Scientist: The target is the toxin CcdB from Nevskiales: MARFQAYRNTRPSRAEVPFLLDVQSDLVQTGSRLVVPLVRKERYGRLYTRLNLEFTVEGLAVVAAVSDLAAVDARELREAVADLAAQHAEILSAIDFLISGY

The starting design is an 81-residue minibinder: SLNLGPTFKAIRAALASGDPELEERAKRLLASLARRFGLGEPDALVAKVLRVRDEHRDEWRRPFERHRDDTEAIIEAAERS

The two are predicted to dock like this:
């Protein structure tokens, strides 16, 4: 597992949420990982928010649903399918906005 | 699994509550989440959020005043998780 990797979602929610973005610091090793759901763009609401980040993963247009930031069991993160580390500044900025409101 | 969006909103409302005991719980919870999930140095993150609170105190306090029980319930649940 590595921070800012997108993993394939293996749960039934994968029809709407094909991937999970790992945002857990590599300096913190626990049995859980902090993830942002990557939701299919056509299934995500069209309302503007400062928390919307768009990516393309395996040719799919997805939206990072930062408001749904959640902890999952680390064993659920098995298949890495994309490296989003180049966009780390935007991802961290959206998480910081979620935390502080600004 | 723990949904952190509502948790951070509750922390912000609790930090602006005017209740010293609840404010202290919210600071400890924020520091704990920072350590658990690597969201930055815990004391620095708490200090940053408190600076933003001081600039927006009435805006953050209004949700607490309207939804106190919900805010306290979310804080308690996050403390146990």
């Amino acid at each position: 597992m590595a921070r800012f990797q997108a993993y394939r979602n293996t749960r039934p929610s994968r029809a709407e949420v094909p991937f999970l973005l790992d945002v857990q610091s590599d300096l913190v090793q626990t049995g859980s990982r902090l993830v942002v759901p990557l939701v299919r763009k056509e299934r995500y609401g069209r309302l503007y928010t400062r928390l919307n980040l768009e990516f393309t993963v395996e040719g799919l247009a997805v939206v990072a649903a930062v408001s749904d930031l959640a902890a999952v069991d680390a064993r659920e993160l098995r298949e890495a399918v994309a490296d989003l580390a180049a966009q780390h500044a935007e991802i961290l900025s959206a998480i910081d906005f979620l935390i502080s409101g600004y | 699994s723990l949904n952190l969006g509502p948790t951070f909103k509750a922390i912000r409302a609790a930090l602006a509550s005017g209740d010293p005991e609840l404010e202290e719980r919210a600071k400890r919870l924020l520091a704990s989440l920072a350590r658990r999930f690597g969201l930055g140095e815990p004391d620095a993150l708490v200090a940053k959020v408190l600076r933003v609170r001081d600039e927006h105190r009435d805006e953050w306090r209004r949700p607490f005043e309207r939804h106190r029980d919900d805010t306290e319930a979310i804080i308690e649940a996050a403390e146990r998780s």

What does the site look like?

Colleague: The target offers a hydrophobic surface including Leu34, Leu69, Leu98 and Ile99, exposed backbone around Leu69, and a final helix leading into Gly101 and Tyr102. All structures and outcomes here are computational predictions, not assay results. Each candidate mutates the reference, meaning the best binder so far.

Scientist: Take Phe8Lys, in helix 1. Is that a stronger binder than the reference, or a weaker one?

Colleague: A weaker one, as predicted. Phenylalanine rests against target Leu98 and Ile99, while lysine keeps only Leu98. Binder Arg12 also trades its hydrogen bonds to their backbone for one to target Gly101. A charge probably suits this greasy patch poorly.

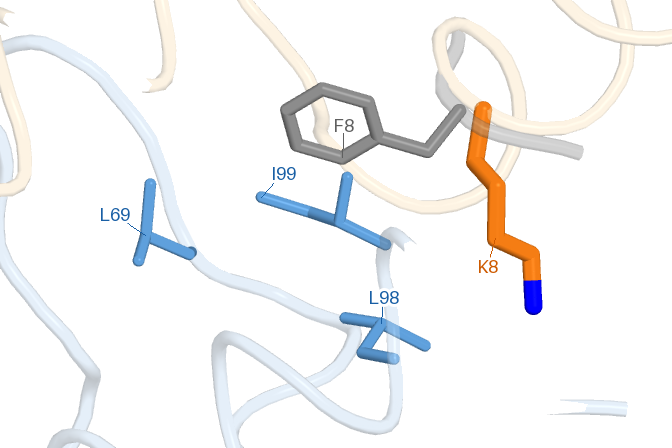
Phe8Lys beside target Leu69, Leu98 and Ile99, with the old side chain gray, the new one orange and target residues blue. The close-ups each come from a single predicted structure, whose polar contacts are dashed; the description keeps to bonds found in a majority of the models.

Scientist: With Arg12Tyr in helix 1, plus Asn3Tyr and Gly38Tyr in loops, would binding get stronger?

Colleague: No, it is predicted to weaken sharply, and no reliable bound structure emerges. Asn3 and Gly38 only graze the target, but Arg12 hydrogen-bonds to the backbone of target Leu98 and Ile99 and lies against Ser100 and Gly101. Losing that may matter, though any of the tyrosines could be responsible.

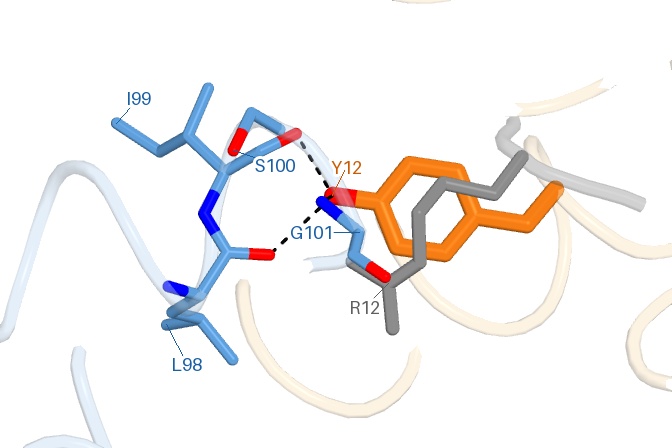
Arg12Tyr with target Leu98, Ile99, Ser100 and Gly101.

Scientist: In what direction, if any, would Arg12Thr alone move binding?

Colleague: Downward, in the prediction. Threonine merely brushes target Ile99. It seems too short to reach the backbone carbonyls at the end of the target helix, natural partners for arginine's long, positive side chain.

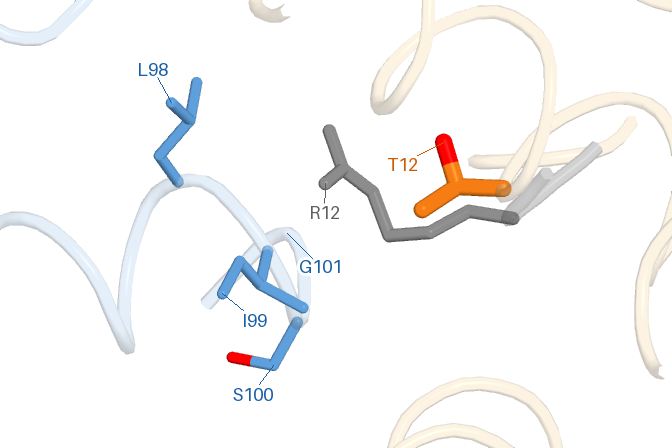
Arg12Thr with target Leu98, Ile99, Ser100 and Gly101.

Scientist: Does binding get worse or better with Asn3Asp?

Colleague: Most likely neither, by the prediction. Asparagine skims target Ser67, Asp68 and Leu69, and aspartate skims Leu69 and Ala70. Neither grips, which may explain why the charge matters little. The starting design remains the reference.

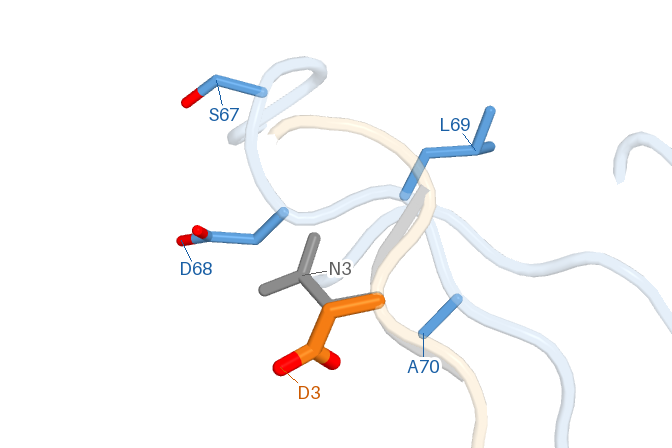
Asn3Asp near target Ser67, Asp68, Leu69 and Ala70.

Scientist: Is a candidate with Glu59Arg, Trp60Gln and Phe64Tyr, all in helix 4, stronger or weaker?

Colleague: Stronger, as modelled, so it becomes the reference. Arg59 keeps glutamate's hydrogen bond to target Tyr102 and adds packing against it. Gln60 gives up tryptophan's packing on target Ser100, which binder Val52 now meets, and binder His56 loses its hydrogen bond to Tyr102. Position 64 has no lasting contact either way. The credit cannot be divided among the mutations.

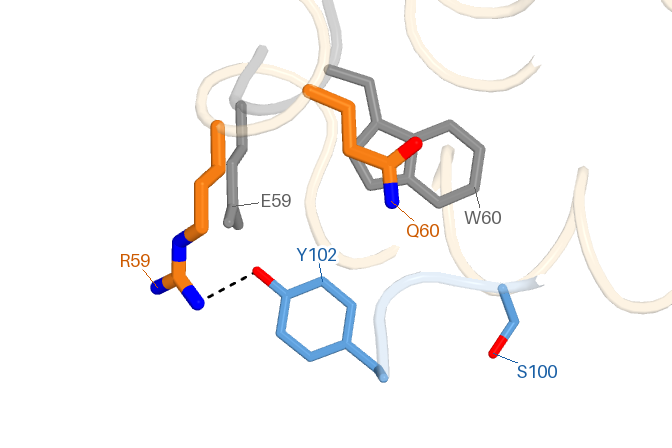
Trp60Gln and Glu59Arg with target Ser100 and Tyr102.

Scientist: Would Leu4Trp in helix 1, with Leu45Val in helix 3, strengthen binding?

Colleague: No, predicted binding falls steeply. Tryptophan keeps the backbone hydrogen bond to target Leu69, but leans on Ala70 instead of Leu34 and Leu69. Binder Leu2 loses its backbone bond to target Ala71, and Val45 lacks leucine's contact with target Ile99. One side chain may be too large, the other too short.

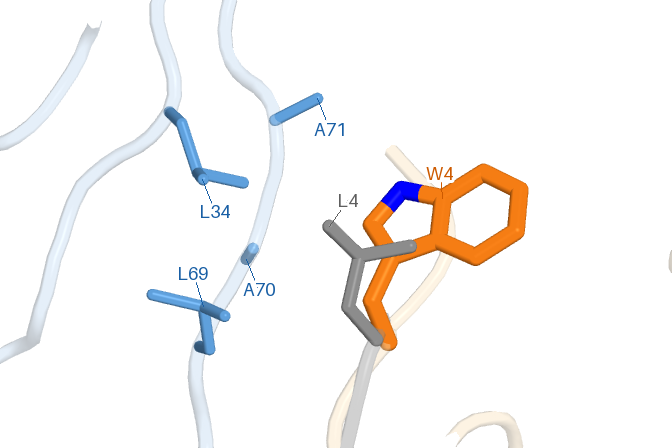
Leu4Trp with target Leu34, Leu69, Ala70 and Ala71.

Scientist: Which way would Arg12Lys, Arg59Tyr and, in helix 2, Arg36His move binding?

Colleague: Predicted binding stays put, and so does the reference. Lysine, also long and positive, hydrogen-bonds to the backbone of target Leu98 and Gly101, apparently covering for arginine. Position 36 stays peripheral. Tyr59 lets go of target Tyr102, while binder Arg53 settles against it, so gains and losses may cancel.

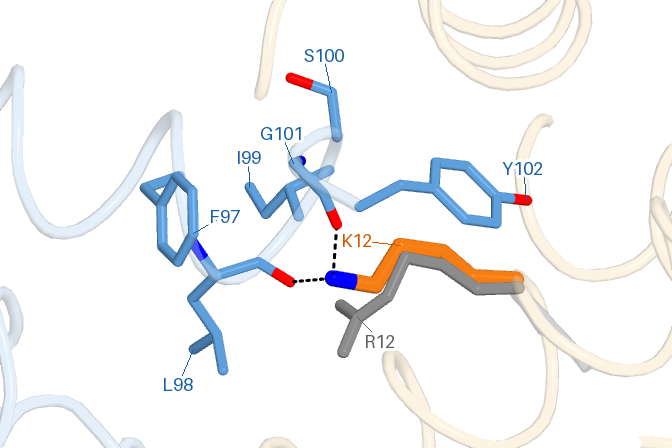
Arg12Lys with the target stretch from Phe97 to Tyr102.

Scientist: Is binding worse or better with Asn3Ile and Gln60Tyr?

Colleague: Better, the prediction says, and both carry forward. The old residues hardly engage the target. Ile3 now packs against target Asp68, and binder Gly5 gains a backbone hydrogen bond with target Ser67. Tyr60 lies against target Tyr102 and hydrogen-bonds to the backbone of Ser100, a fitting job for a ring with a hydroxyl. Either mutation could supply the gain.

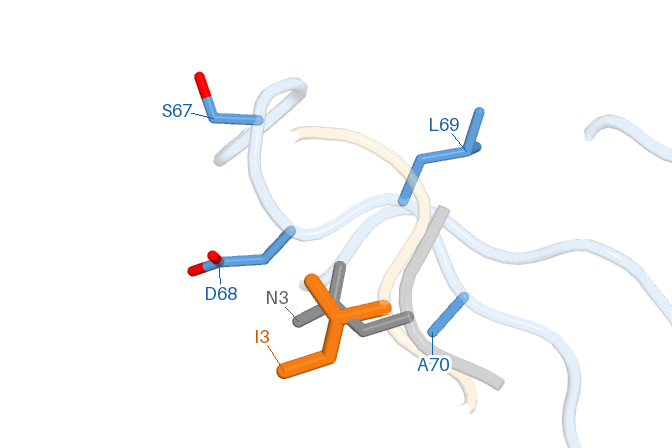
Asn3Ile with target Ser67, Asp68, Leu69 and Ala70.

Scientist: Does Thr7Val, in helix 1, make a stronger binder or a weaker one?

Colleague: A stronger one, as computed, and it becomes the reference. The contacts don't explain why: neither residue holds the target, and binder Arg59 even stops packing against target Tyr102. An effect within the binder's own fold is possible.

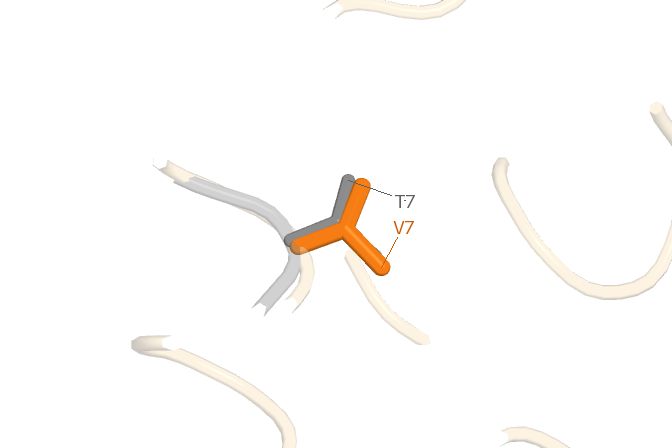
Thr7Val, with no target residue close enough to be drawn.

Scientist: If the binder carried Phe8Ser, plus Arg36Ile and Phe37Leu in helix 2, would binding get stronger?

Colleague: Yes, it is expected to, and this is the new reference. Where arginine only grazes, Ile36 packs against target Gln24 and Leu34 and makes a backbone hydrogen bond with Ser25. Leu37 keeps target Leu34, exchanges Ala71 for Val23 and Leu69, and its backbone bonds to target Arg3, as does binder Gly38. Ser8 retains only target Leu98, which binder Leu4 now also meets, and binder Leu39 reaches target Ile95. Smaller side chains may let the binder reseat itself, but no mutation is isolated.

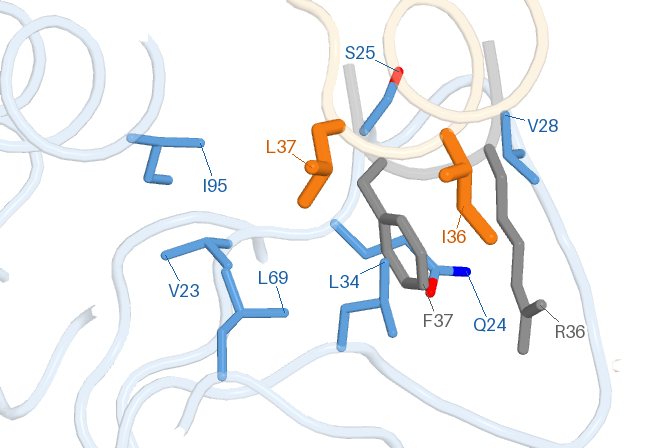
Phe37Leu and Arg36Ile, with the old binder laid onto the new pose, among target Val23, Gln24, Ser25, Leu34 and Leu69.

Scientist: In what direction would Leu4Tyr, Ser8Glu and Arg12Ile move binding?

Colleague: Far downward in the prediction, with no trustworthy pose. All the original residues meet target Leu98. Added bulk, a charge beside a hydrophobic surface and the loss of arginine's hydrogen bonds are each plausible causes.

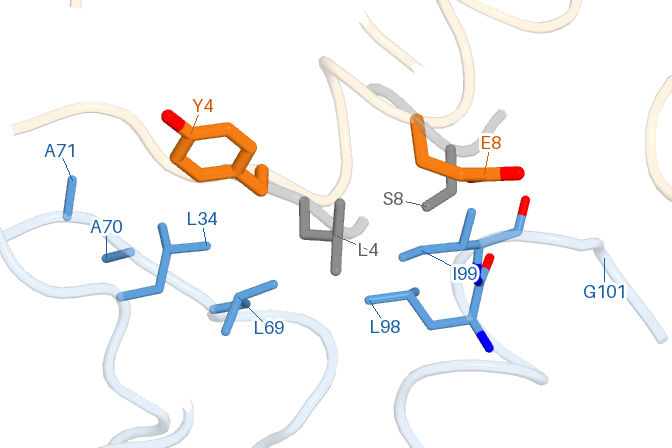
Leu4Tyr and Ser8Glu near target Leu34, Leu69, Leu98 and Ile99.

Scientist: Worse or better with Leu4Phe, Tyr60Phe and, in helix 3, Val52Ala?

Colleague: Predicted to be much worse. Phe4 keeps target Leu69 but trades Leu98 for Leu34 and Ala70. Ala52 loses valine's contacts with target Ser100 and Tyr102. Phe60 still meets Tyr102 but has no hydroxyl to bond with Ser100. The losses may add up.

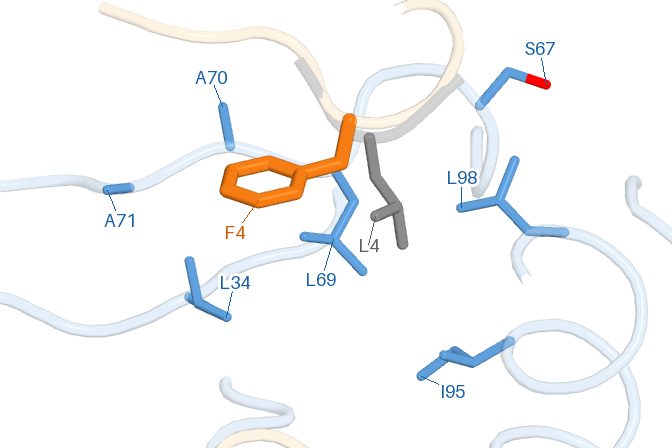
Leu4Phe with target Leu34, Leu69, Ala70 and Leu98.

Scientist: Are Arg12Asn, Gly38Thr and the neighbouring Leu39Ala together stronger or weaker than the reference?

Colleague: Far weaker, as modelled. Of arginine's contacts, Asn12 keeps only the bond to target Ile99. The backbone at 38 switches from target Arg3 to Ser25, and Ala39 loses target Ile95. Binder Ser8 gains hydrogen bonds to the backbone of target Leu98 and Ile99, apparently too little to compensate.

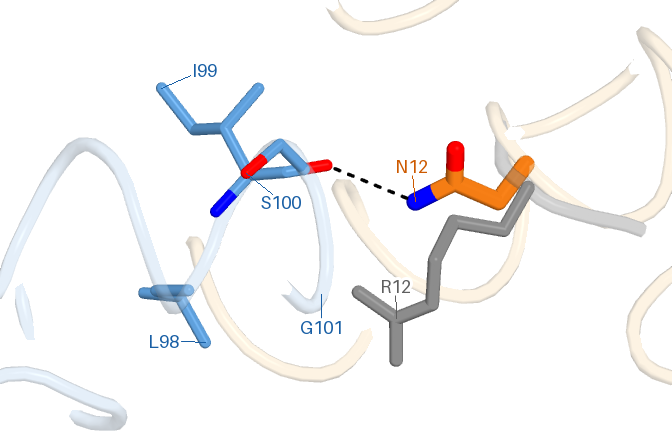
Arg12Asn with target Leu98, Ile99, Ser100 and Gly101.

Scientist: Would Ser8Phe, Arg12Thr and Ile36Leu strengthen binding?

Colleague: No, a large drop is predicted. Phe8 regains target Ile99, and Leu36 keeps its backbone bond and Leu34 contact while exchanging target Gln24 for Val28. But Thr12 again lacks arginine's hydrogen bonds, and binder Leu37 loses target Val23. Arg12Thr is a likely contributor, since it is unfavorable alone.

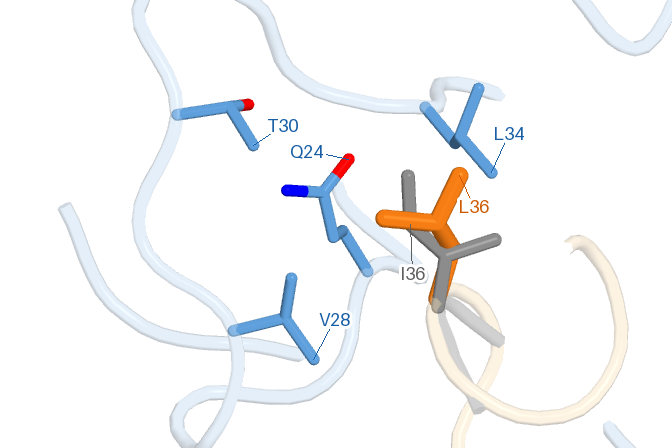
Ile36Leu with target Gln24, Val28, Thr30 and Leu34.

Scientist: Which way does Arg12Ala alone move binding?

Colleague: Steeply downward, as computed. Alanine makes no lasting target contact. Binder Gly38, Val52 and His56 lose contacts too, despite gains elsewhere, suggesting that Arg12 helps position the whole binder.

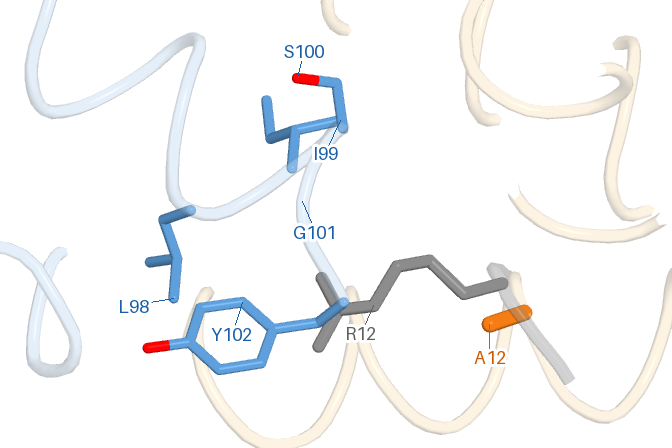
Arg12Ala with the target stretch from Leu98 to Tyr102.

Scientist: Does binding get worse or better with Leu37Phe and Arg59Glu?

Colleague: Worse, most likely, going by the prediction. Phe37 keeps leucine's contacts and adds target Ile95, but binder Leu39 loses Ile95 and binder Gly38 loses its bond to target Arg3. The ring may crowd its neighbours. Position 59 only brushes target Tyr102 either way, though the charge reversal could also matter.

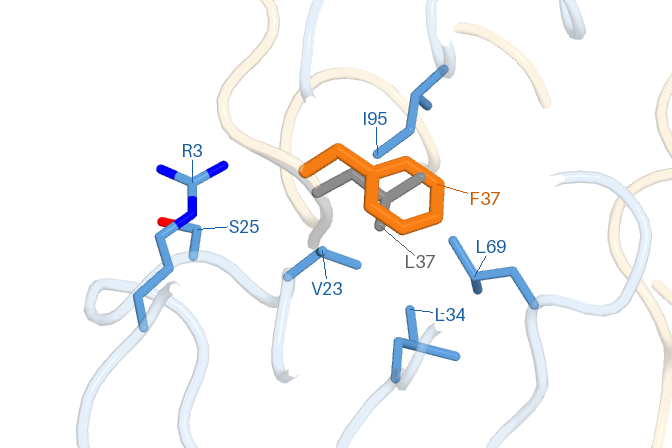
Leu37Phe with target Arg3, Val23, Leu34, Leu69 and Ile95.

Scientist: Which design comes out best overall?

Colleague: The candidate that introduces Phe8Ser, Arg36Ile and Phe37Leu. Relative to the start, it also carries Asn3Ile, Thr7Val, Glu59Arg, Trp60Tyr and Phe64Tyr. It is predicted to bind far better, with a confidently modelled interface. Its sequence is: SLILGPVSKAIRAALASGDPELEERAKRLLASLARILGLGEPDALVAKVLRVRDEHRDRYRRPYERHRDDTEAIIEAAERS

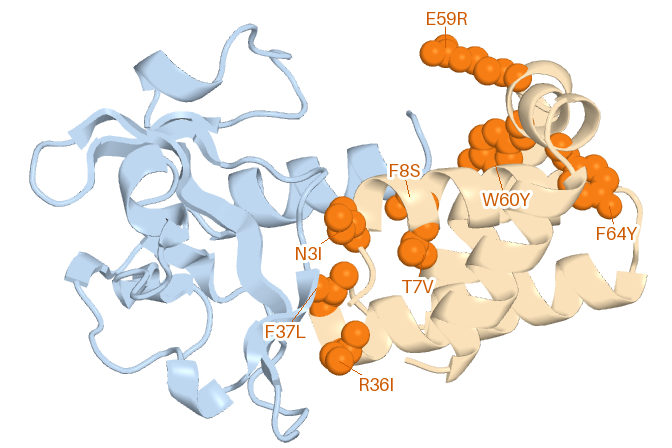
The final complex, with the target pale blue, the binder pale orange and side chains that differ from the start as orange spheres.

Scientist: So what does this target want from a binder?

Colleague: The clearest preference in the predictions is a long, positive side chain at binder position 12, hydrogen-bonding to the end of the target's last helix. Arginine does this, and lysine appears able to substitute.

They also favor aliphatic residues at binder positions 4, 36, 37 and 39, covering target Val23, Leu34, Leu69, Ile95 and Leu98, with backbone hydrogen bonds to target Arg3, Ser25, Ser67 and Leu69. Binder Val52, His56 and Tyr60 surround target Tyr102, Ile3 rests on target Asp68, and Lys48 forms a salt bridge with target Asp96. Valine is favored over threonine at 7, for reasons the interface doesn't reveal.

The predictions disfavor short side chains at 12 and lysine at 8. Aromatics at 4, phenylalanine restored at 37 and alanine at 39 or 52 also look best avoided, though that evidence comes only from combined mutations.